Researcher: The target is a phage tail assembly protein from Lachnoanaerobaculum, possibly just one domain, and the binder is a nanobody.

Target: MIGEKMSKELEKDIEVVEKNDTAVIVFDEPYKWEGKEYTSVDISNMKNLKGIDLIESLDNGNGLSTSVNGEYNIKTIMSLVSRATGIPVEFFEYLPIKEVIKIKYKAIRFL

Starting nanobody: QVQLVESGGGLVQPGGSLRLSCAASGSISRINGMGWYRQAPGKQRELVAHIIGSIPPKYADSVKGRFTISRDNAKNTVYLQMNSLKPEDTAVYYCNEGFTGLKLAGSNELATYRSWGQGTQVTVSS

This is the structural model for those sequences.
């Protein structure tokens, strides 16, 4: 099998995502969190989430809630983003509300 | 203070196997993502494999099919099983809490939550 050619394919996929992906949220100002500054977040890995991620995010975000449209609440959405990216949910706590809303609306497109 | 401890490196012949371990110690926060990284002499550090939540693990093309990342969630320990090792796998291997998708201001460095440890040397030589 051709492992070396797979490396080039991965690099190509990364470049396409970076250049044409509407799943990237660019922050209006650099966001300082835990001693580092960040300029954007790419949530495209949300395409890889499974039903269990939603089930656990509803439990994590609302505990006992089974309300209709619970998957669209911001706490559940941020949990889903966290599960797709590895970003701790605490990252979003001090992010300007404008950026949180941008992330939410792009994230909903994956549901 | 949390520390990540890499272990399991060594000298091995081509075609051999090694298993690396990454254990987190100290005050452990929630760990959704962990990655193995490597740096060969004269090269930049690169992502080898990462495991994030319930998402299937991802691998660099150069190690796909040969390396397997896994975790023991109860111990916050991540493993890298390296099979069919080649001389080009020679590097210092590091683990770190990692996440994907965040871009650091003014840098192309990999986004990792913690500073780098000492790493563990893997040398593949006949």

Where does it sit?

Modeller: Its CDR3 runs along the target's strand from K36 to D42 and covers the neighbouring T85 to P88 stretch, with CDR1 and CDR2 alongside. Numbering is sequential along each chain. These structures and outcomes are a model's predictions, not measurements.

Researcher: Each trial alters the parent sequence, the best nanobody so far. What about G33Q, I55F, F99E and L104N together?

Modeller: On the target, G33 grazes G86, I55 meets N48 and A84, F99 covers W33 and G86 to P88, and L104 rests against K36 and Y38. The variant comes out far behind in the prediction, with no reliable pose. Losing hydrophobic contact may contribute, but no substitution is isolated.

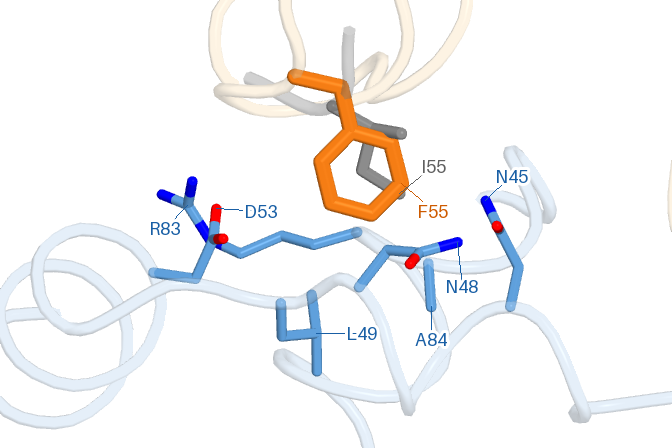
I55F near target N48 and A84, with the old side chain gray, the new orange and target residues blue. These views use one predicted model apiece and draw its polar contacts as dashes; the discussion ignores those that don't recur across predictions.

Researcher: And N32D alone?

Modeller: N32 hydrogen-bonds to the target's S82. In the prediction, this comes out behind. Aspartate holds no lasting contact, perhaps because it cannot donate a hydrogen bond as the amide can.

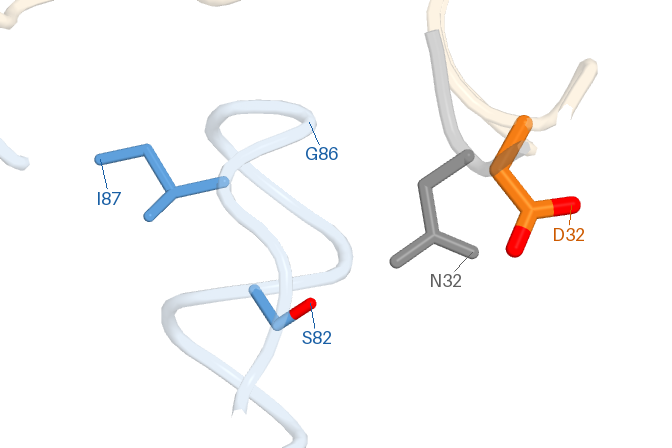
N32D near target S82, G86 and I87.

Researcher: How about F99L, L104Y and Y113F?

Modeller: F99 and L104 sit as before, while Y113 brushes target E34. The trio comes out behind and cannot be placed reliably. All three stay nonpolar or aromatic, so shape may matter.

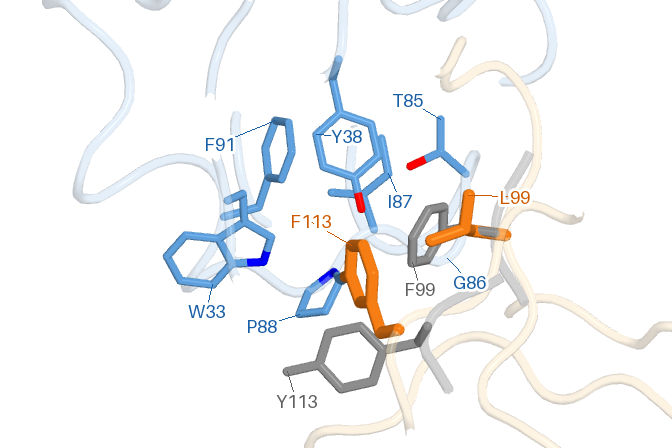
F99L and Y113F near target W33, I87 and P88.

Researcher: What does L102G do?

Modeller: L102 nestles among the target's Y38, V41, I87 and F91. Glycine comes out far behind in the prediction, leaving the pose uncertain. The leucine probably anchors CDR3 in this hydrophobic pocket.

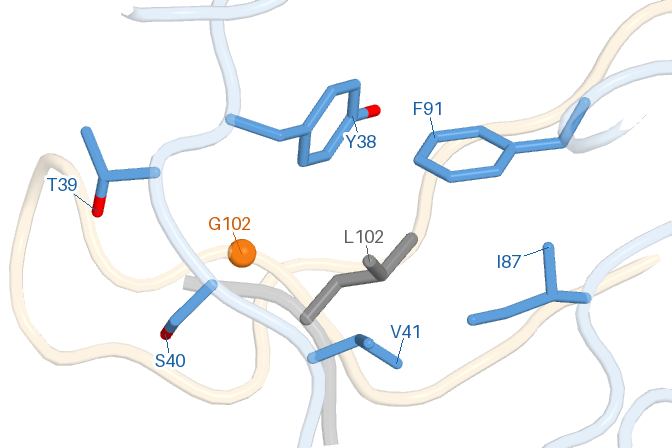
L102G amid target Y38, V41, I87 and F91.

Researcher: And R30L, F99E, L102A and K103D?

Modeller: R30 skims target E90, F99 and L102 hold their hydrophobic sites, and K103's backbone pairs with target T39 and S40. Together they come out far behind, without a dependable pose. Shortening L102 is a plausible cause, though the others could contribute.

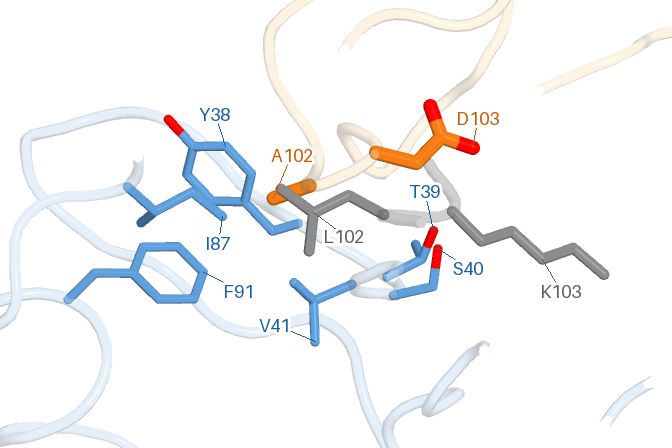
L102A and K103D beside target Y38 to V41.

Researcher: What of I55V, T100V and Y113E?

Modeller: I55 meets target N48 and A84, T100 lies against T85 with a backbone hydrogen bond, and Y113 brushes E34. The prediction has this set coming out behind. V55 trades A84 for N45, V100 keeps both interactions, and E113 grazes K36. These modest changes don't reveal a cause.

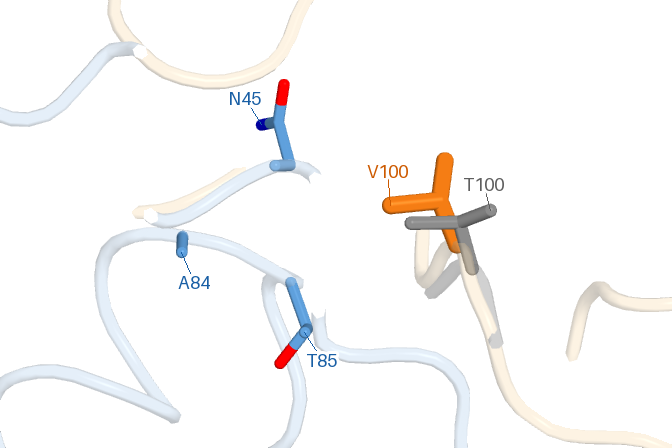
T100V near target N45, A84 and T85.

Researcher: Suppose G33Q, T100M and L102W are combined?

Modeller: G33 is near target G86, T100 on T85, and L102 in the pocket. This comes out far behind, with no trustworthy pose. Tryptophan may overfill the pocket, but all three side chains grow.

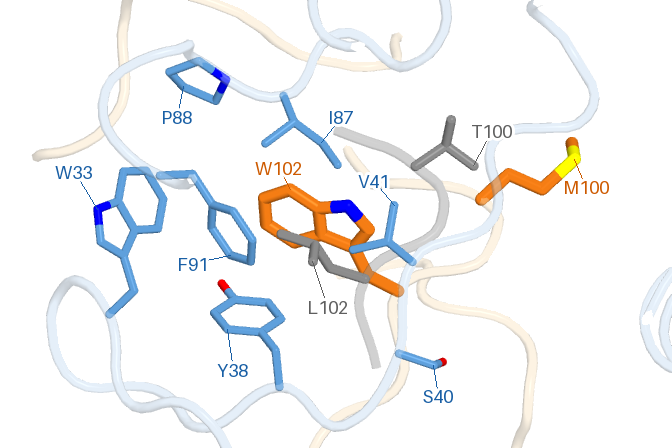
L102W and T100M near target Y38, V41, I87 and F91.

Researcher: And G98Q by itself?

Modeller: G98 only grazes target G86. Glutamine comes out ahead in the prediction and joins the parent sequence. It lightly touches T85 and G86, while nanobody S29 gains a hydrogen bond to target E90 and R30 settles against R83. The benefit may be indirect, through a steadier loop.

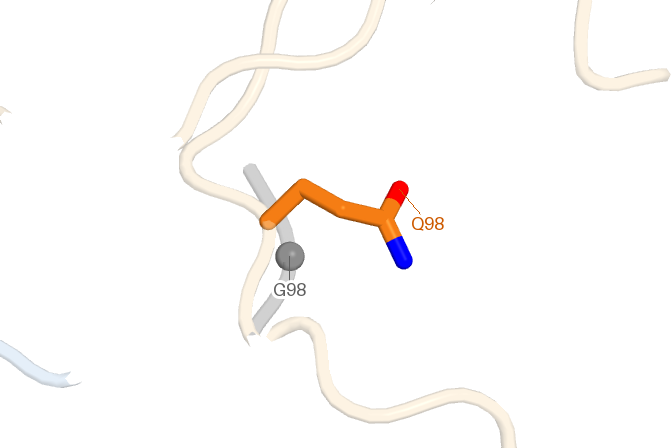
G98Q, with no target residue close enough to be drawn.

Researcher: What about G53W, F99D, K103T and L104F?

Modeller: On the target, G53 skims R83, F99 covers G86 to P88, K103 pairs with the strand, and L104 meets K36 and Y38. The combination comes out far behind, its placement unresolved. Aspartate on a nonpolar patch is one suspect among several.

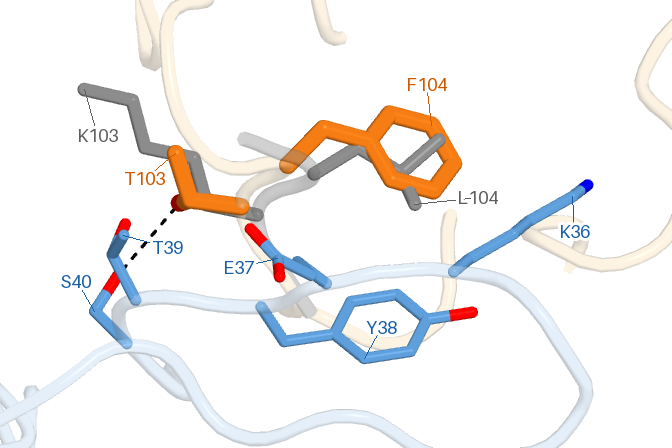
K103T and L104F along target K36 to S40.

Researcher: How do I52L, I55L and T112G fare?

Modeller: I52 rests on target T85, I55 now on N45, and T112 just reaches K36. In the prediction they come out ahead, and all carry forward. The pose shifts: L52 adds A84, L55 meets N48, and G112 loses contact. Nanobody R30 leaves target R83 for a salt bridge with E90, and R114 reaches W33 and P88. Better charge pairing may help, despite the loss of S29's hydrogen bond.

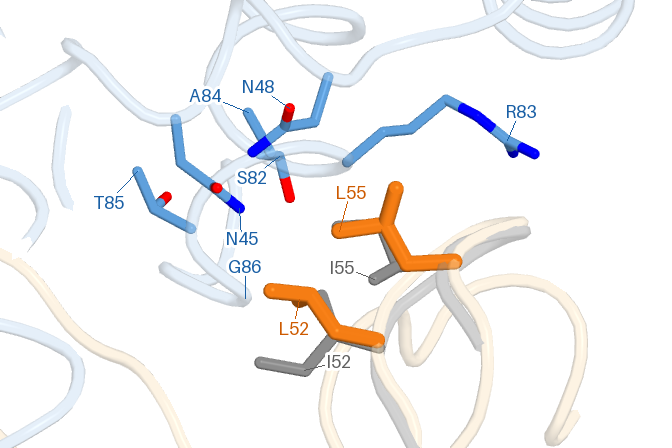
I52L and I55L near target N48, A84 and T85, with the old binder laid onto the new pose.

Researcher: And L52I, L55I, Q98G and T100P?

Modeller: L52 contacts target A84 and T85, L55 contacts N48, and Q98 brushes T85 and G86. T100 touches I14 and hydrogen-bonds to T85. This variant comes out behind. The pose moves, I52 loses A84 as I55 gains it, and G98 and P100 lose hold. Proline lacks a backbone NH, which could matter, but three reversions accompany it.

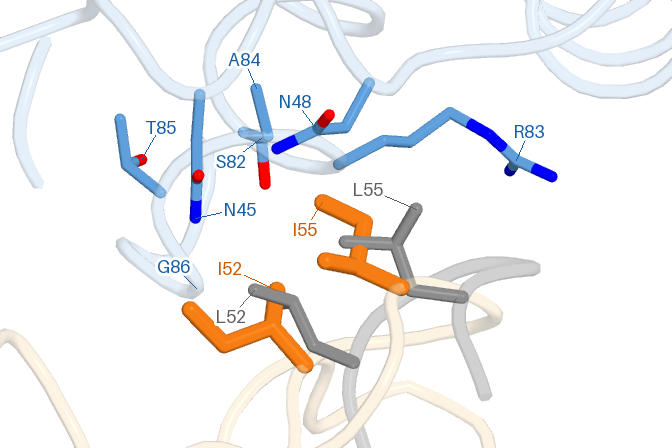
L52I and L55I near target N48, A84 and T85.

Researcher: What about F99V alone?

Modeller: F99 spans the target's G86, I87 and P88. Valine comes out behind in the prediction. It reaches only I87, and in the shifted pose nanobody R114 loses W33 and P88. The broad ring probably covers this patch better.

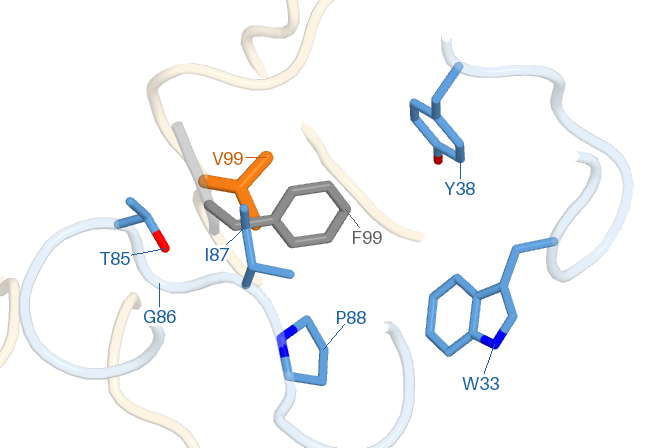
F99V near target W33 and G86 to P88.

Researcher: And I28P, G33A, L104P and Y113P?

Modeller: I28 has no regular partner, G33 grazes target G86, L104 meets K36 and Y38, and Y113 skims K36. The set comes out ahead and becomes the parent sequence. The substituted positions keep much the same contacts, but the pose shifts. Nanobody R30 swaps its salt bridge from target E90 to E34 and lies against W33 and P88, while N32 releases S82. The prolines may stiffen the loops favourably, though none is tested alone.

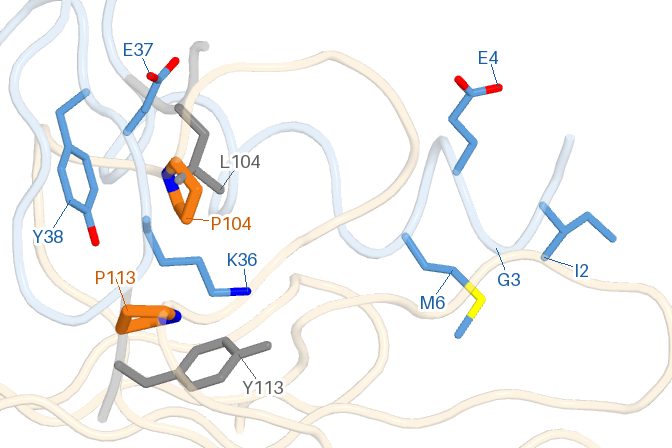
L104P and Y113P near target M6, K36 and Y38.

Researcher: What does G101A do?

Modeller: G101 makes backbone hydrogen bonds with target I14 and D42. Alanine comes out behind in the prediction. It keeps D42 and touches T85 but loses I14. Despite gains elsewhere, nanobody L47, H50 and K58 lose the target's L10, I14 and D13, respectively. The methyl group probably crowds a tight junction.

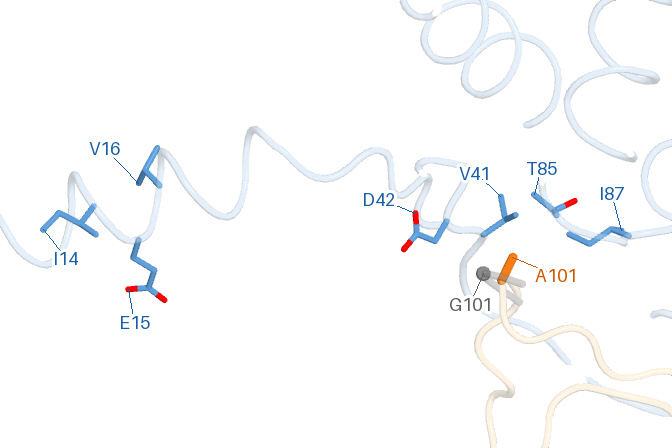
G101A near target I14, D42 and T85.

Researcher: How about L52N, L55I, N108S and P113F?

Modeller: L52 rests on target T85, L55 skims N45, N48 and R83, N108 has no regular partner, and P113 brushes K36 and Y38. These come out far behind. N52 and I55 make only glancing contacts, and S108 nothing steady. New hydrogen bonds form, including F113's backbone to K36, but nanobody R30 leaves W33, E34 and P88 and approaches the like-charged R83. That exchange may outweigh them.

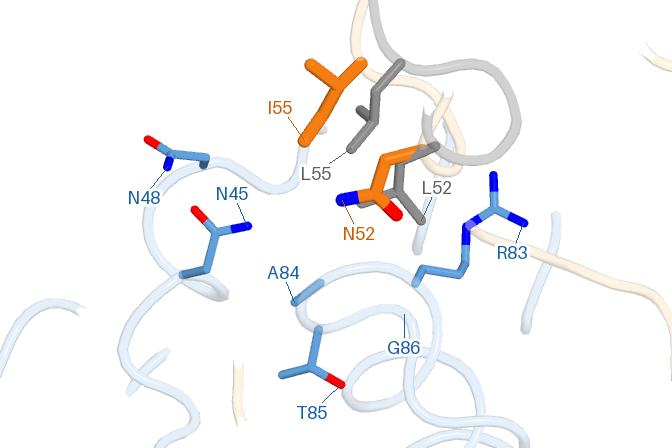
L52N and L55I near target N45, R83 and T85.

Researcher: And R30Y, L55G and Y59G?

Modeller: R30 engages target W33, E34 and P88, L55 sits lightly by N45, N48 and R83, and Y59 grazes L10. The prediction has them coming out far behind. No replacement keeps steady contact, and as the pose moves, nanobody L47 and H50 lose the target's L10 and I14. The lost salt bridge and looser CDR2 could both contribute.

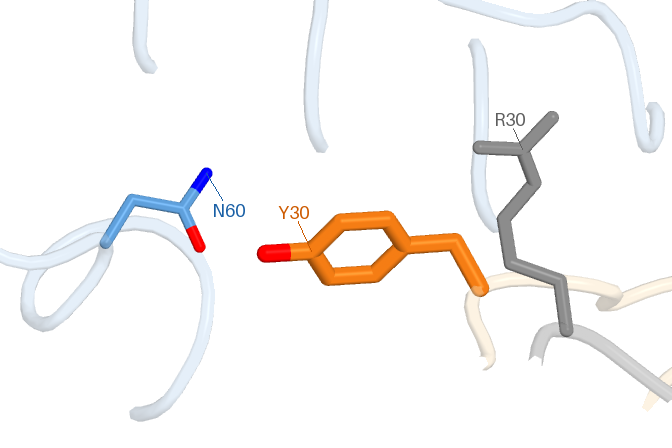
R30Y near target N60, with the old binder laid onto the new pose.

Researcher: Which design is best overall?

Modeller: The one carrying I28P, G33A, I52L, I55L, G98Q, L104P, T112G and Y113P. It comes out far ahead of the start in the prediction, with a confidently modelled interface.

Final nanobody: QVQLVESGGGLVQPGGSLRLSCAASGSPSRINAMGWYRQAPGKQRELVAHILGSLPPKYADSVKGRFTISRDNAKNTVYLQMNSLKPEDTAVYYCNEQFTGLKPAGSNELAGPRSWGQGTQVTVSS

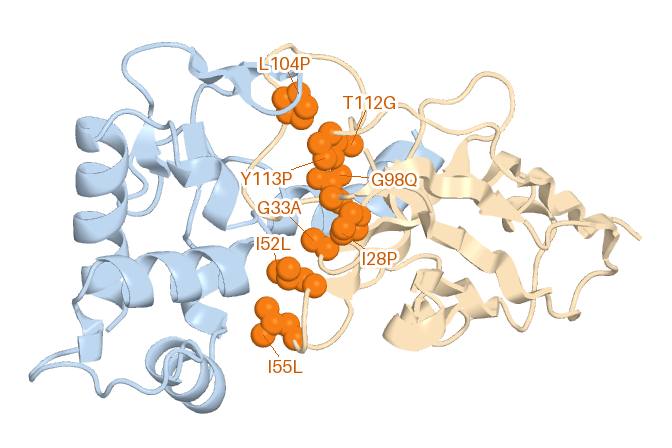
The final complex, target pale blue and binder pale orange, with side chains that differ from the start as orange spheres.

Researcher: What does this target want from a binder?

Modeller: The predictions favor a CDR3 whose backbone bonds to target E37, D42 and T85. Single substitutions support a broad aromatic at nanobody position 99, glycine at 101, leucine in the hydrophobic pocket at 102, and glutamine over glycine at 98. Less directly, they favor arginine at 30 beside target E34, leucine at 52 against T85, proline at 104, and nanobody L47, H50 and K58 against the target's L10 to I14 helix. Avoid shrinking F99 or L102, enlarging G101 and, more tentatively, putting acids at 32 or 99 or proline at 100.